The binder covers a mostly helical surface of an ANTAR domain-containing protein from Cryobacterium, where exposed aromatic and aliphatic side chains lie beside charged ones. It is a 124-residue nanobody (VHH), numbered sequentially rather than by an antibody scheme. All structures here are computed, and each effect on binding is a judgement drawn from a predicted interface, not a measurement.

Target sequence: MTIESRQQIRQSESWYNPQVHQATGVIIAQTHADPDEALRRLVGHAESTGCPVDAVAADVIARRITFT

Starting nanobody: QVQLVESGGGLVQPGGSLRLSCAASGFEFALTSLAWFRQAPGKEREGVSWLDTSGRDATYVDSVKDRFTISRHNANNTVYLQMNMLKPEDTAIYYCAAVYSFRALRREEEYKYWGQGTQVTVSS

Here is the predicted structure of the unmutated complex.
């Protein structure tokens, strides 16, 4: 097993930001969008504002940002 | 700037193997689903393999099933296509593609980010 293989396994198994999934759930509730549209709205906001997507996700969860 | 850059193409004999790599930058790679498409001379571009965001739902066009394996390595923002038992009909330009989605989307018009392609030639 190589160092890359170990990193790949760990990354594959644990690569997920629960705040992104939580934020998409909040956006779905706010907008009635499907999960992919909610994801694209989240990422689109991060890109347009220059903010990291994790920071936008935290703001959505905290209701500091609302989508309509 | 958004980039997808394919590499690993080349000339190989029938029955041989190649591993294609596609390095991504400028977007949230870990939040994308991924695909490989190919275009043979004189033909329409066709889907080859699709992979969801988790890296666990992989599908393949019937003609490459059991010969090709798609995988993703989010730590280095790279998607791979391992191609085994290559045949002359696999000769094509191979493109990687990405889109923000939790699902492996099948149609090429659903993909937003595209590489420039890498040539694979299978010839005796």
């Amino acid at each position: 097993m190589t160092i890359e293989s170990r990193q790949q396994i760990r990354q594959s198994e644990s690569w997920y930001n629960p705040q992104v999934h939580q934020a998409t759930g909040v956006i779905i509730a706010q907008t009635h969008a499907d999960p992919d549209e909610a994801l694209r709205r989240l990422v689109g906001h991060a890109e347009s504002t220059g903010c990291p997507v994790d920071a936008v996700a935290a703001d959505v969860i905290a209701r500091r940002i609302t989508f309509t | 700037q958004v980039q997808l850059v394919e590499s690993g193409g080349g000339l190989v004999q029938p029955g041989g193997s190649l591993r294609l790599s596609c390095a991504a930058s400028g977007f949230e790679f870990a939040l994308t689903s991924l695909a490989w498409f190919r275009q043979a001379p004189g033909k329409e571009r066709e889907g080859v393999s699709w992979l969801d965001t988790s890296g666990r739902d992989a599908t393949y066009v019937d003609s490459v099933k059991d010969r090709f394996t798609i995988s993703r390595h989010n730590a280095n923002n790279t998607v791979y296509l391992q191609m085994n038992m290559l045949k002359p009909e696999d000769t094509a330009i191979y493109y990687c593609a990405a889109v923000y989605s939790f699902r492996a989307l099948r149609r090429e018009e659903e993909y937003k980010y595209w590489g420039q392609g890498t040539q694979v030639t299978v010839s005796s």

Initially, CDR3 residues Y100, S101, F102 and R103 engage the target around H21, T24 and the stretch from P35 to E47. CDR1 residues E28, A30 and L31 and framework N74 together cover target W15, V20, L39 and V53. Each step makes one or more substitutions in the template, the best nanobody so far, and is compared with it.

In step 1, R56→N/Y100→I gives a poorer predicted binder. In CDR2, R56 only grazes target E13, and asparagine finds no stable partner. I100 keeps the backbone hydrogen bond to target R40 and lies against L39, R40 and V43, but cannot reproduce tyrosine's hydrogen bond to E47. That loss is a plausible cause, although the substitutions are not separated. The template is unchanged.

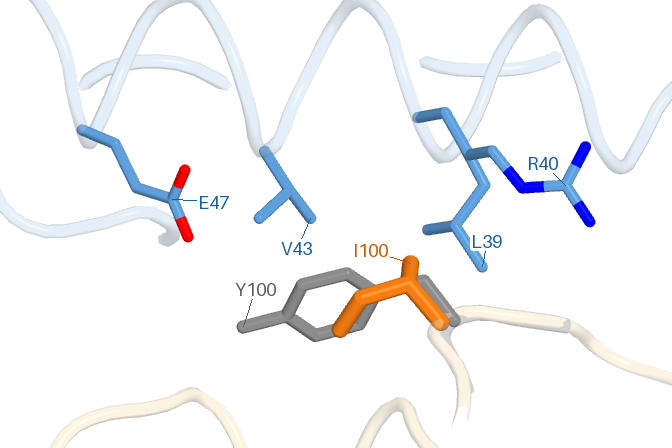
Y100→I beside target L39, R40, V43 and E47, with the old side chain gray, the new one orange and target residues blue. Only one of the repeated predictions is pictured each time, with dashes for its possible hydrogen bonds; the description keeps to bonds found in a majority of the models.

Predicted affinity increases with E28→N in step 2. Both side chains rest against target V53, and binder Y100 now adds packing with target E47. Removing a negative charge near that glutamate may make the approach easier. This variant becomes the template.

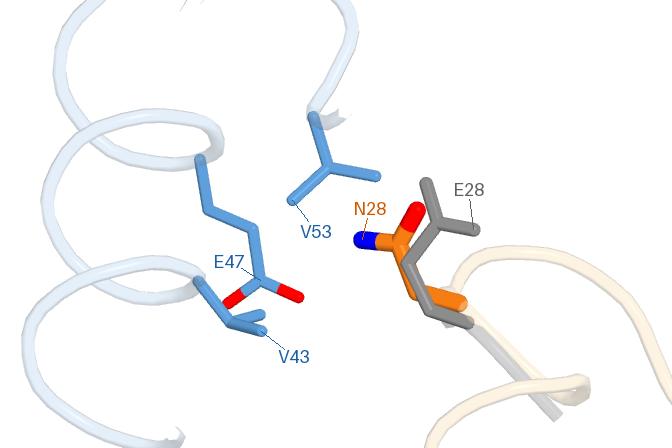
E28→N with target V43, E47 and V53.

Step 3, T53→A/F102→I, is predicted to be severely damaging and is discarded. In CDR2, alanine makes fuller contact with target W15 than threonine does. However, F102 spans target H21, T24, P35 and L39, whereas isoleucine reaches only W15 and P35, and binder L31 also loses target L39. The backbone bond from position 102 to target D36 survives, suggesting that reduced packing is the problem.

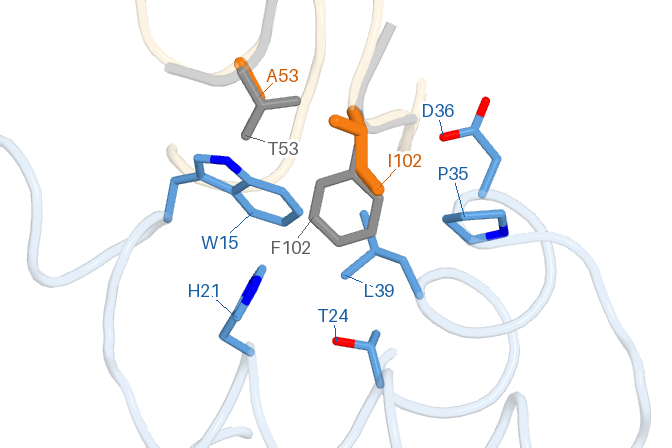
T53→A/F102→I with target W15, H21, T24, P35, D36 and L39.

With F102→K in step 4, the modelled interface deteriorates sharply. The nanobody can no longer be placed reliably, so new contacts cannot be read. A flexible, charged chain is presumably ill suited to the largely nonpolar site that the ring occupies. F102 stays.

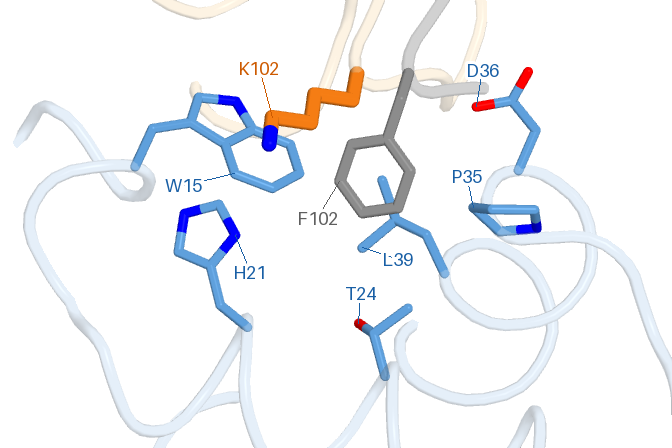
F102→K with target W15, H21, T24, P35, D36 and L39.

Step 5, S101→W/L105→P, yields a far poorer predicted binder, also of uncertain placement, and is dropped. In the template, S101 hydrogen-bonds to target D36 and L105 brushes target R40. Tryptophan may crowd the serine's site, or proline may distort CDR3; the pair cannot distinguish these possibilities.

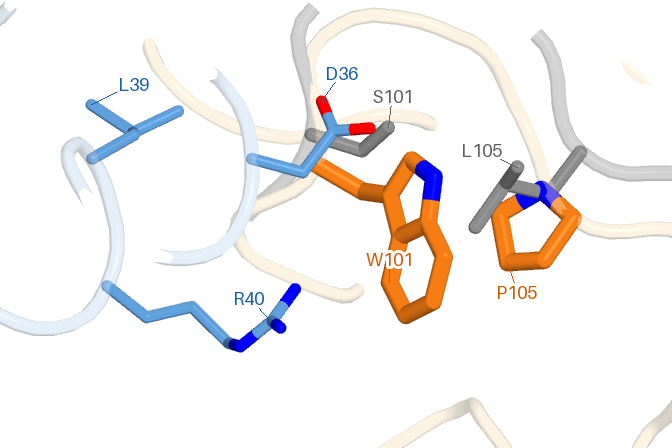
S101→W/L105→P with target D36, L39 and R40.

Predicted affinity decreases in step 6 with G55→R/V99→L, leaving the template as it is. CDR2 glycine has no steady contact, while arginine hydrogen-bonds to the backbone of target S12 and lies against W15. In CDR3, leucine remains as marginal to target R40 as valine. These contacts do not explain the decline.

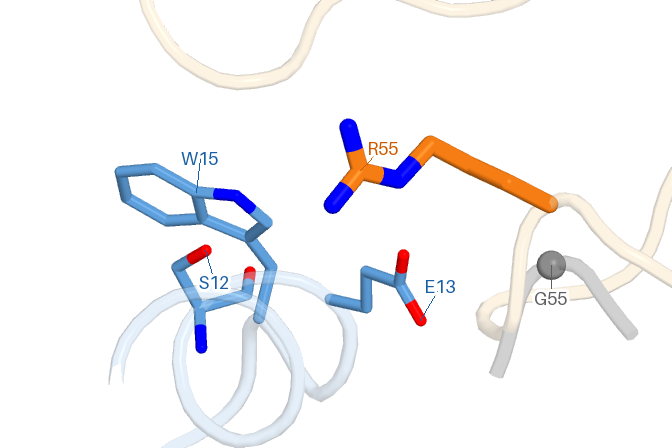
G55→R with target S12, E13 and W15.

Step 7, V99→W, is predicted to be advantageous and is carried forward. The broad indole rests against target R40, which valine hardly reaches, and aromatic rings are favorable partners for arginine. The pose also shifts: binder L31 trades target V20 and L39 for S14, while binder T53 and S54 settle against target W15. The benefit may come from both the ring and the repositioning.

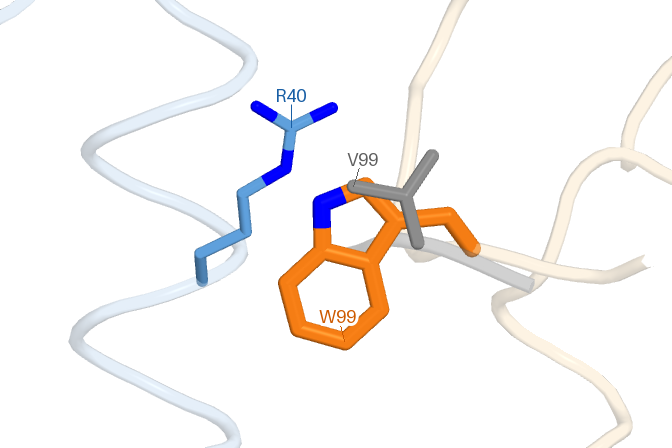
V99→W with target R40.

In step 8, Y100→R causes a large drop in predicted affinity and is rejected. Arginine keeps the backbone bond to target R40, contacts R40 and V43, and forms a salt bridge with E47, but loses tyrosine's packing with L39 and E47. Binder N28 and L31 gain contacts with target E47 and V43, respectively, without rescuing it. Charge pairing appears not to replace the ring, and a positive charge beside target R40 may add a cost.

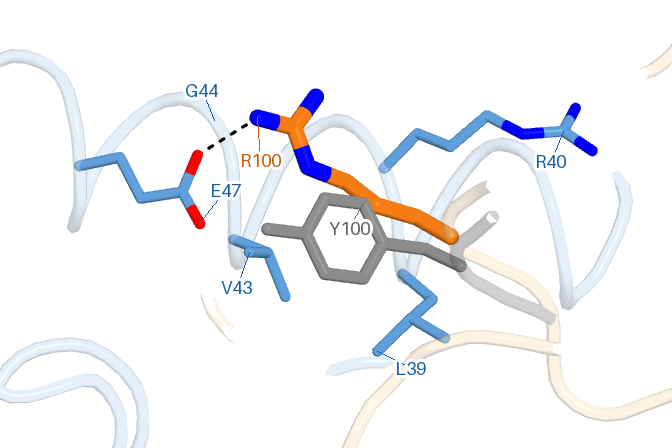
Y100→R with target L39, R40, V43, G44 and E47.

L105→Y is predicted to be tolerated in step 9, without displacing the template. Leucine skims target D36 and R40, whereas tyrosine hydrogen-bonds to D36. Binder T53 moves from target W15 to Y16 and binder S101 sits closer against target D36, but binder L31 loses target S14 and W15. Gains and losses seem to cancel.

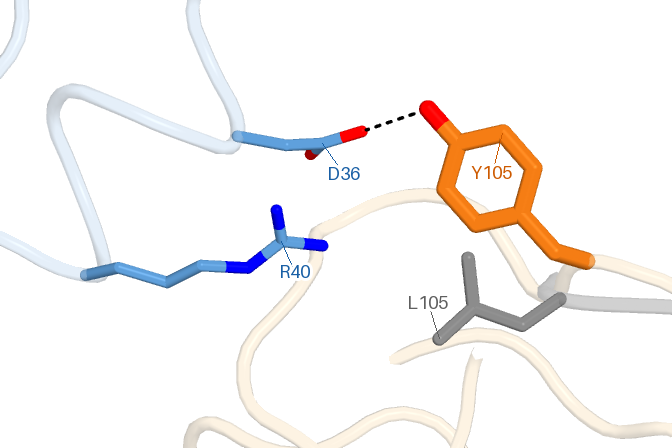
L105→Y with target D36 and R40.

Step 10, F102→H, makes the modelled interface deteriorate greatly, so phenylalanine is retained. Histidine keeps target P35, L39 and the D36 backbone bond, adding contact with Y16 and a hydrogen bond to the P35 backbone. It loses target W15, H21 and T24, and binder L31, S54 and N74 lose contacts around target S12 to Y16. A smaller, more polar ring apparently fills this site inadequately.

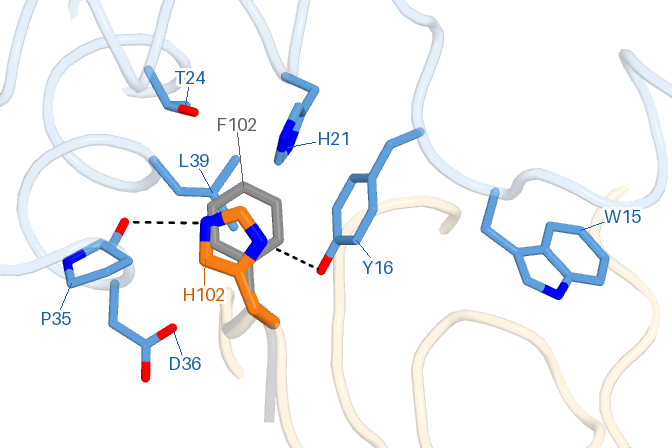
F102→H with target W15, Y16, H21, T24, P35, D36 and L39.

Predicted affinity is essentially unchanged by T53→V in step 11. The similarly shaped threonine and valine both lie against target W15, suggesting that the hydroxyl contributes little. The template keeps threonine.

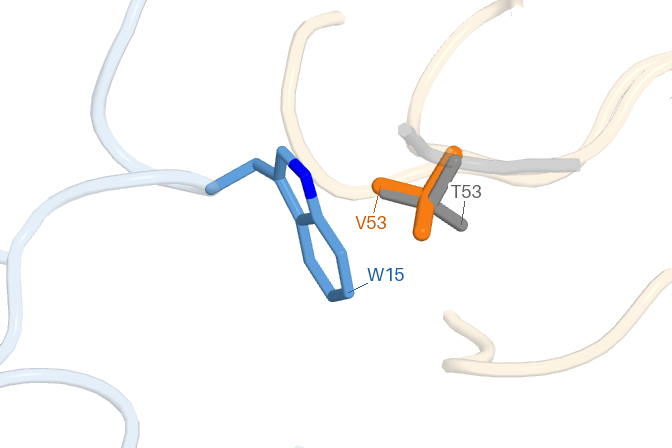
Binder T53→V with target W15.

In step 12, S101→K is predicted to be strongly damaging and is not adopted. Lysine touches target D36 but loses serine's hydrogen bond and brings its positive charge near target R40. Binder L31 loses target S14 and W15, and binder N74 loses target S12. Repulsion from R40 probably outweighs any attraction to the aspartate.

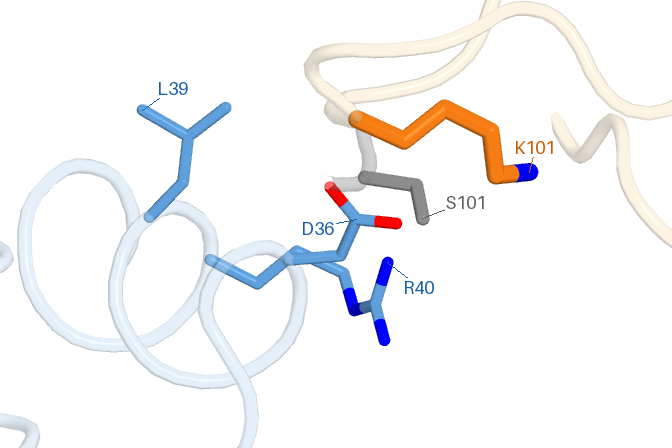
S101→K with target D36, L39 and R40.

Step 13, A30→M/F102→I, produces a poorer predicted binder and is set aside. Methionine gives up alanine's contact with target S12. Isoleucine retains target P35, L39 and the D36 backbone bond but misses W15, H21 and T24, while binder L31 and S54 lose contacts around target S14 to Y16. Either substitution could contribute, though the result fits the other replacements of F102.

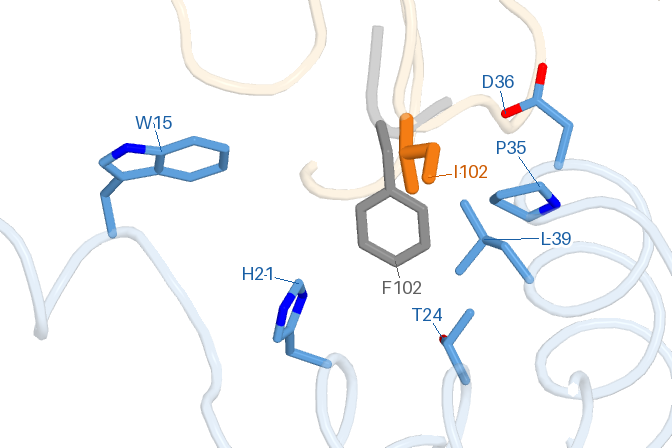
F102→I with target W15, H21, T24, P35, D36 and L39.

The modelled interface improves in step 14 with A30→S/T53→P, and both enter the template. Where alanine simply touches target S12, serine hydrogen-bonds to the backbone of S12 and S14. Proline preserves the contact with target W15 and may stiffen CDR2. The new hydrogen bonds are an appealing explanation, but neither substitution is tested alone.

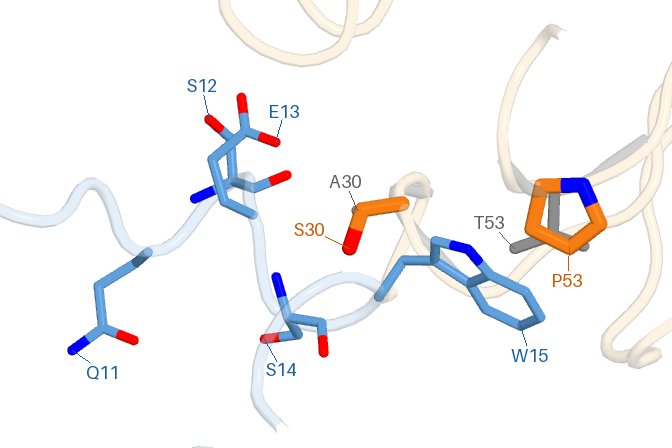
A30→S/T53→P with target Q11, S12, E13, S14 and W15.

With P53→S/S101→G in step 15, predicted affinity decreases steeply and the template stands. Serine at position 53 lets go of target W15, and glycine, lacking a side chain, forfeits the hydrogen bond to target D36. Binder S30 and L31 also lose target S14, and binder N74 loses target S12. Loosening CDR2 and CDR3 together may account for the size of the effect.

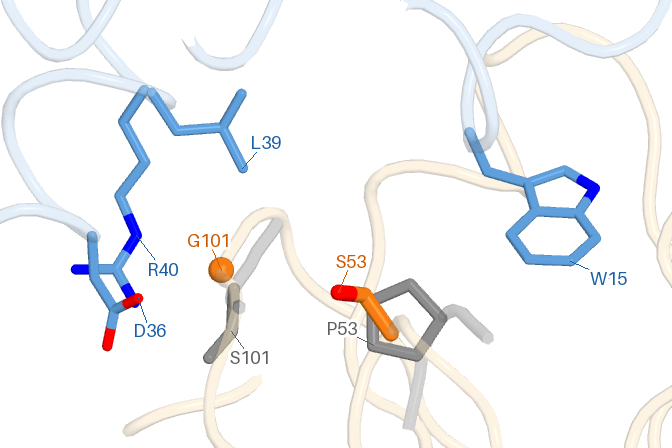
P53→S/S101→G with target W15, D36, L39 and R40.

Step 16, F27→I/S101→M, is predicted to be tolerated but is not carried forward. Position 27 in CDR1 stays at the fringe of target E47. Methionine replaces the hydrogen bond to target D36 with packing. Binder F102 gains packing with target D36 but loses H21, binder R103 loses its salt bridge to D36, and binder S54 leaves target W15. The serine's hydrogen bond thus seems replaceable by a flexible, uncharged side chain.

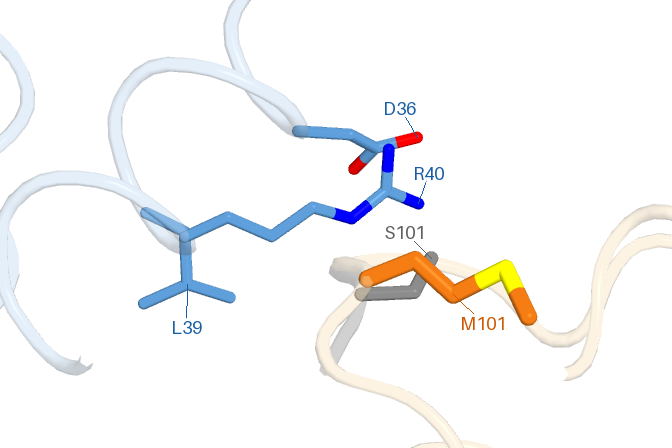
S101→M with target D36, L39 and R40.

In step 17, S54→H gives a poorer predicted binder, and serine remains. Histidine lies against target W15 and Y16, but the backbone hydrogen bond to Y16 disappears, as does the bond from binder S30 to target S14. The larger side chain may disturb the close fit these bonds need.

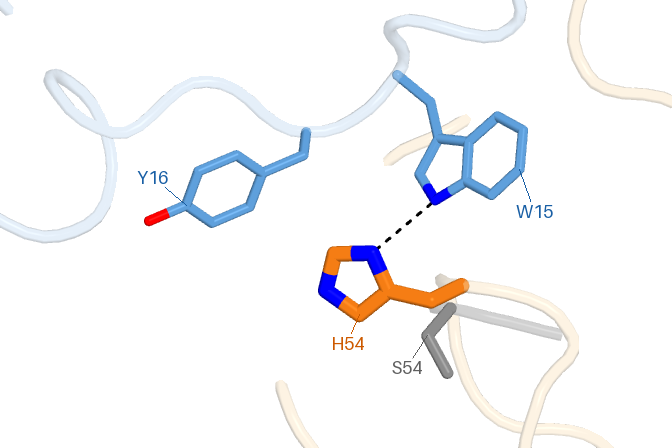
S54→H with target W15 and Y16.

L31→T in step 18 is predicted to be highly damaging and is rejected. Leucine bridges target S14, W15, L39 and V53; the shorter, more polar threonine keeps the others but falls short of V53. Binder N28 also loses the hydrogen bond it makes to target E47 in this template. Leucine's nonpolar reach probably holds this part of CDR1 in place.

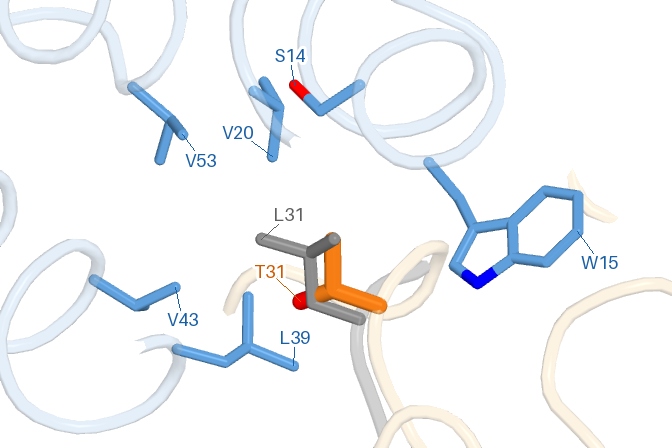
L31→T with target S14, W15, V20, L39, V43 and V53.

The best design overall is the template from step 14, carrying E28→N/A30→S/T53→P/V99→W. It is a far better predicted binder than the start, and its interface is modelled with confidence.

Final nanobody: QVQLVESGGGLVQPGGSLRLSCAASGFNFSLTSLAWFRQAPGKEREGVSWLDPSGRDATYVDSVKDRFTISRHNANNTVYLQMNMLKPEDTAIYYCAAWYSFRALRREEEYKYWGQGTQVTVSS

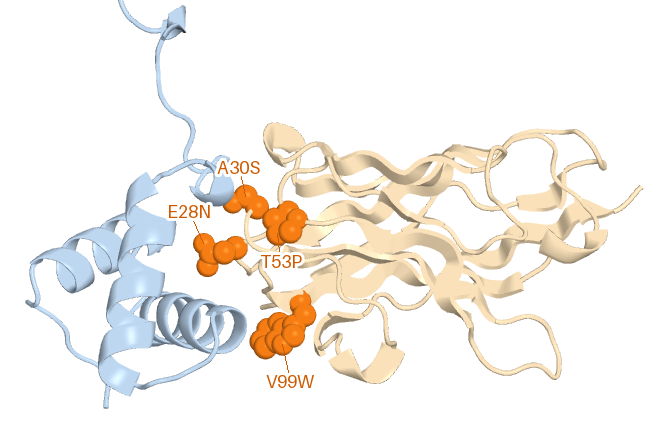
The whole final complex, with the target pale blue, the binder pale orange and side chains that differ from the start as orange spheres.

Against this target, the predictions favor an aromatic CDR3 supported by a nonpolar CDR1 anchor. Binder F102 fills the site formed by target W15, H21, T24, P35 and L39; Y100 covers target L39 to E47 and hydrogen-bonds to E47; W99 rests against target R40; and L31 reaches from target W15 to V53. Around them, the predictions favor neutral asparagine at binder position 28 near target E47, small serines at 30 and 54 for hydrogen bonds to the target's S12 to Y16 stretch, and a compact residue such as proline at 53 against target W15. Binder S101 and R103 engage target D36, although methionine at 101 is tolerated alongside F27→I. The changes to avoid, on these predictions, are positive charge at binder 100 or 101 beside target R40, loss of the phenyl ring at 102, a shorter polar residue at 31 and added bulk at 54. An extra hydrogen bond or salt bridge does not raise predicted affinity in the steps where it costs this central packing.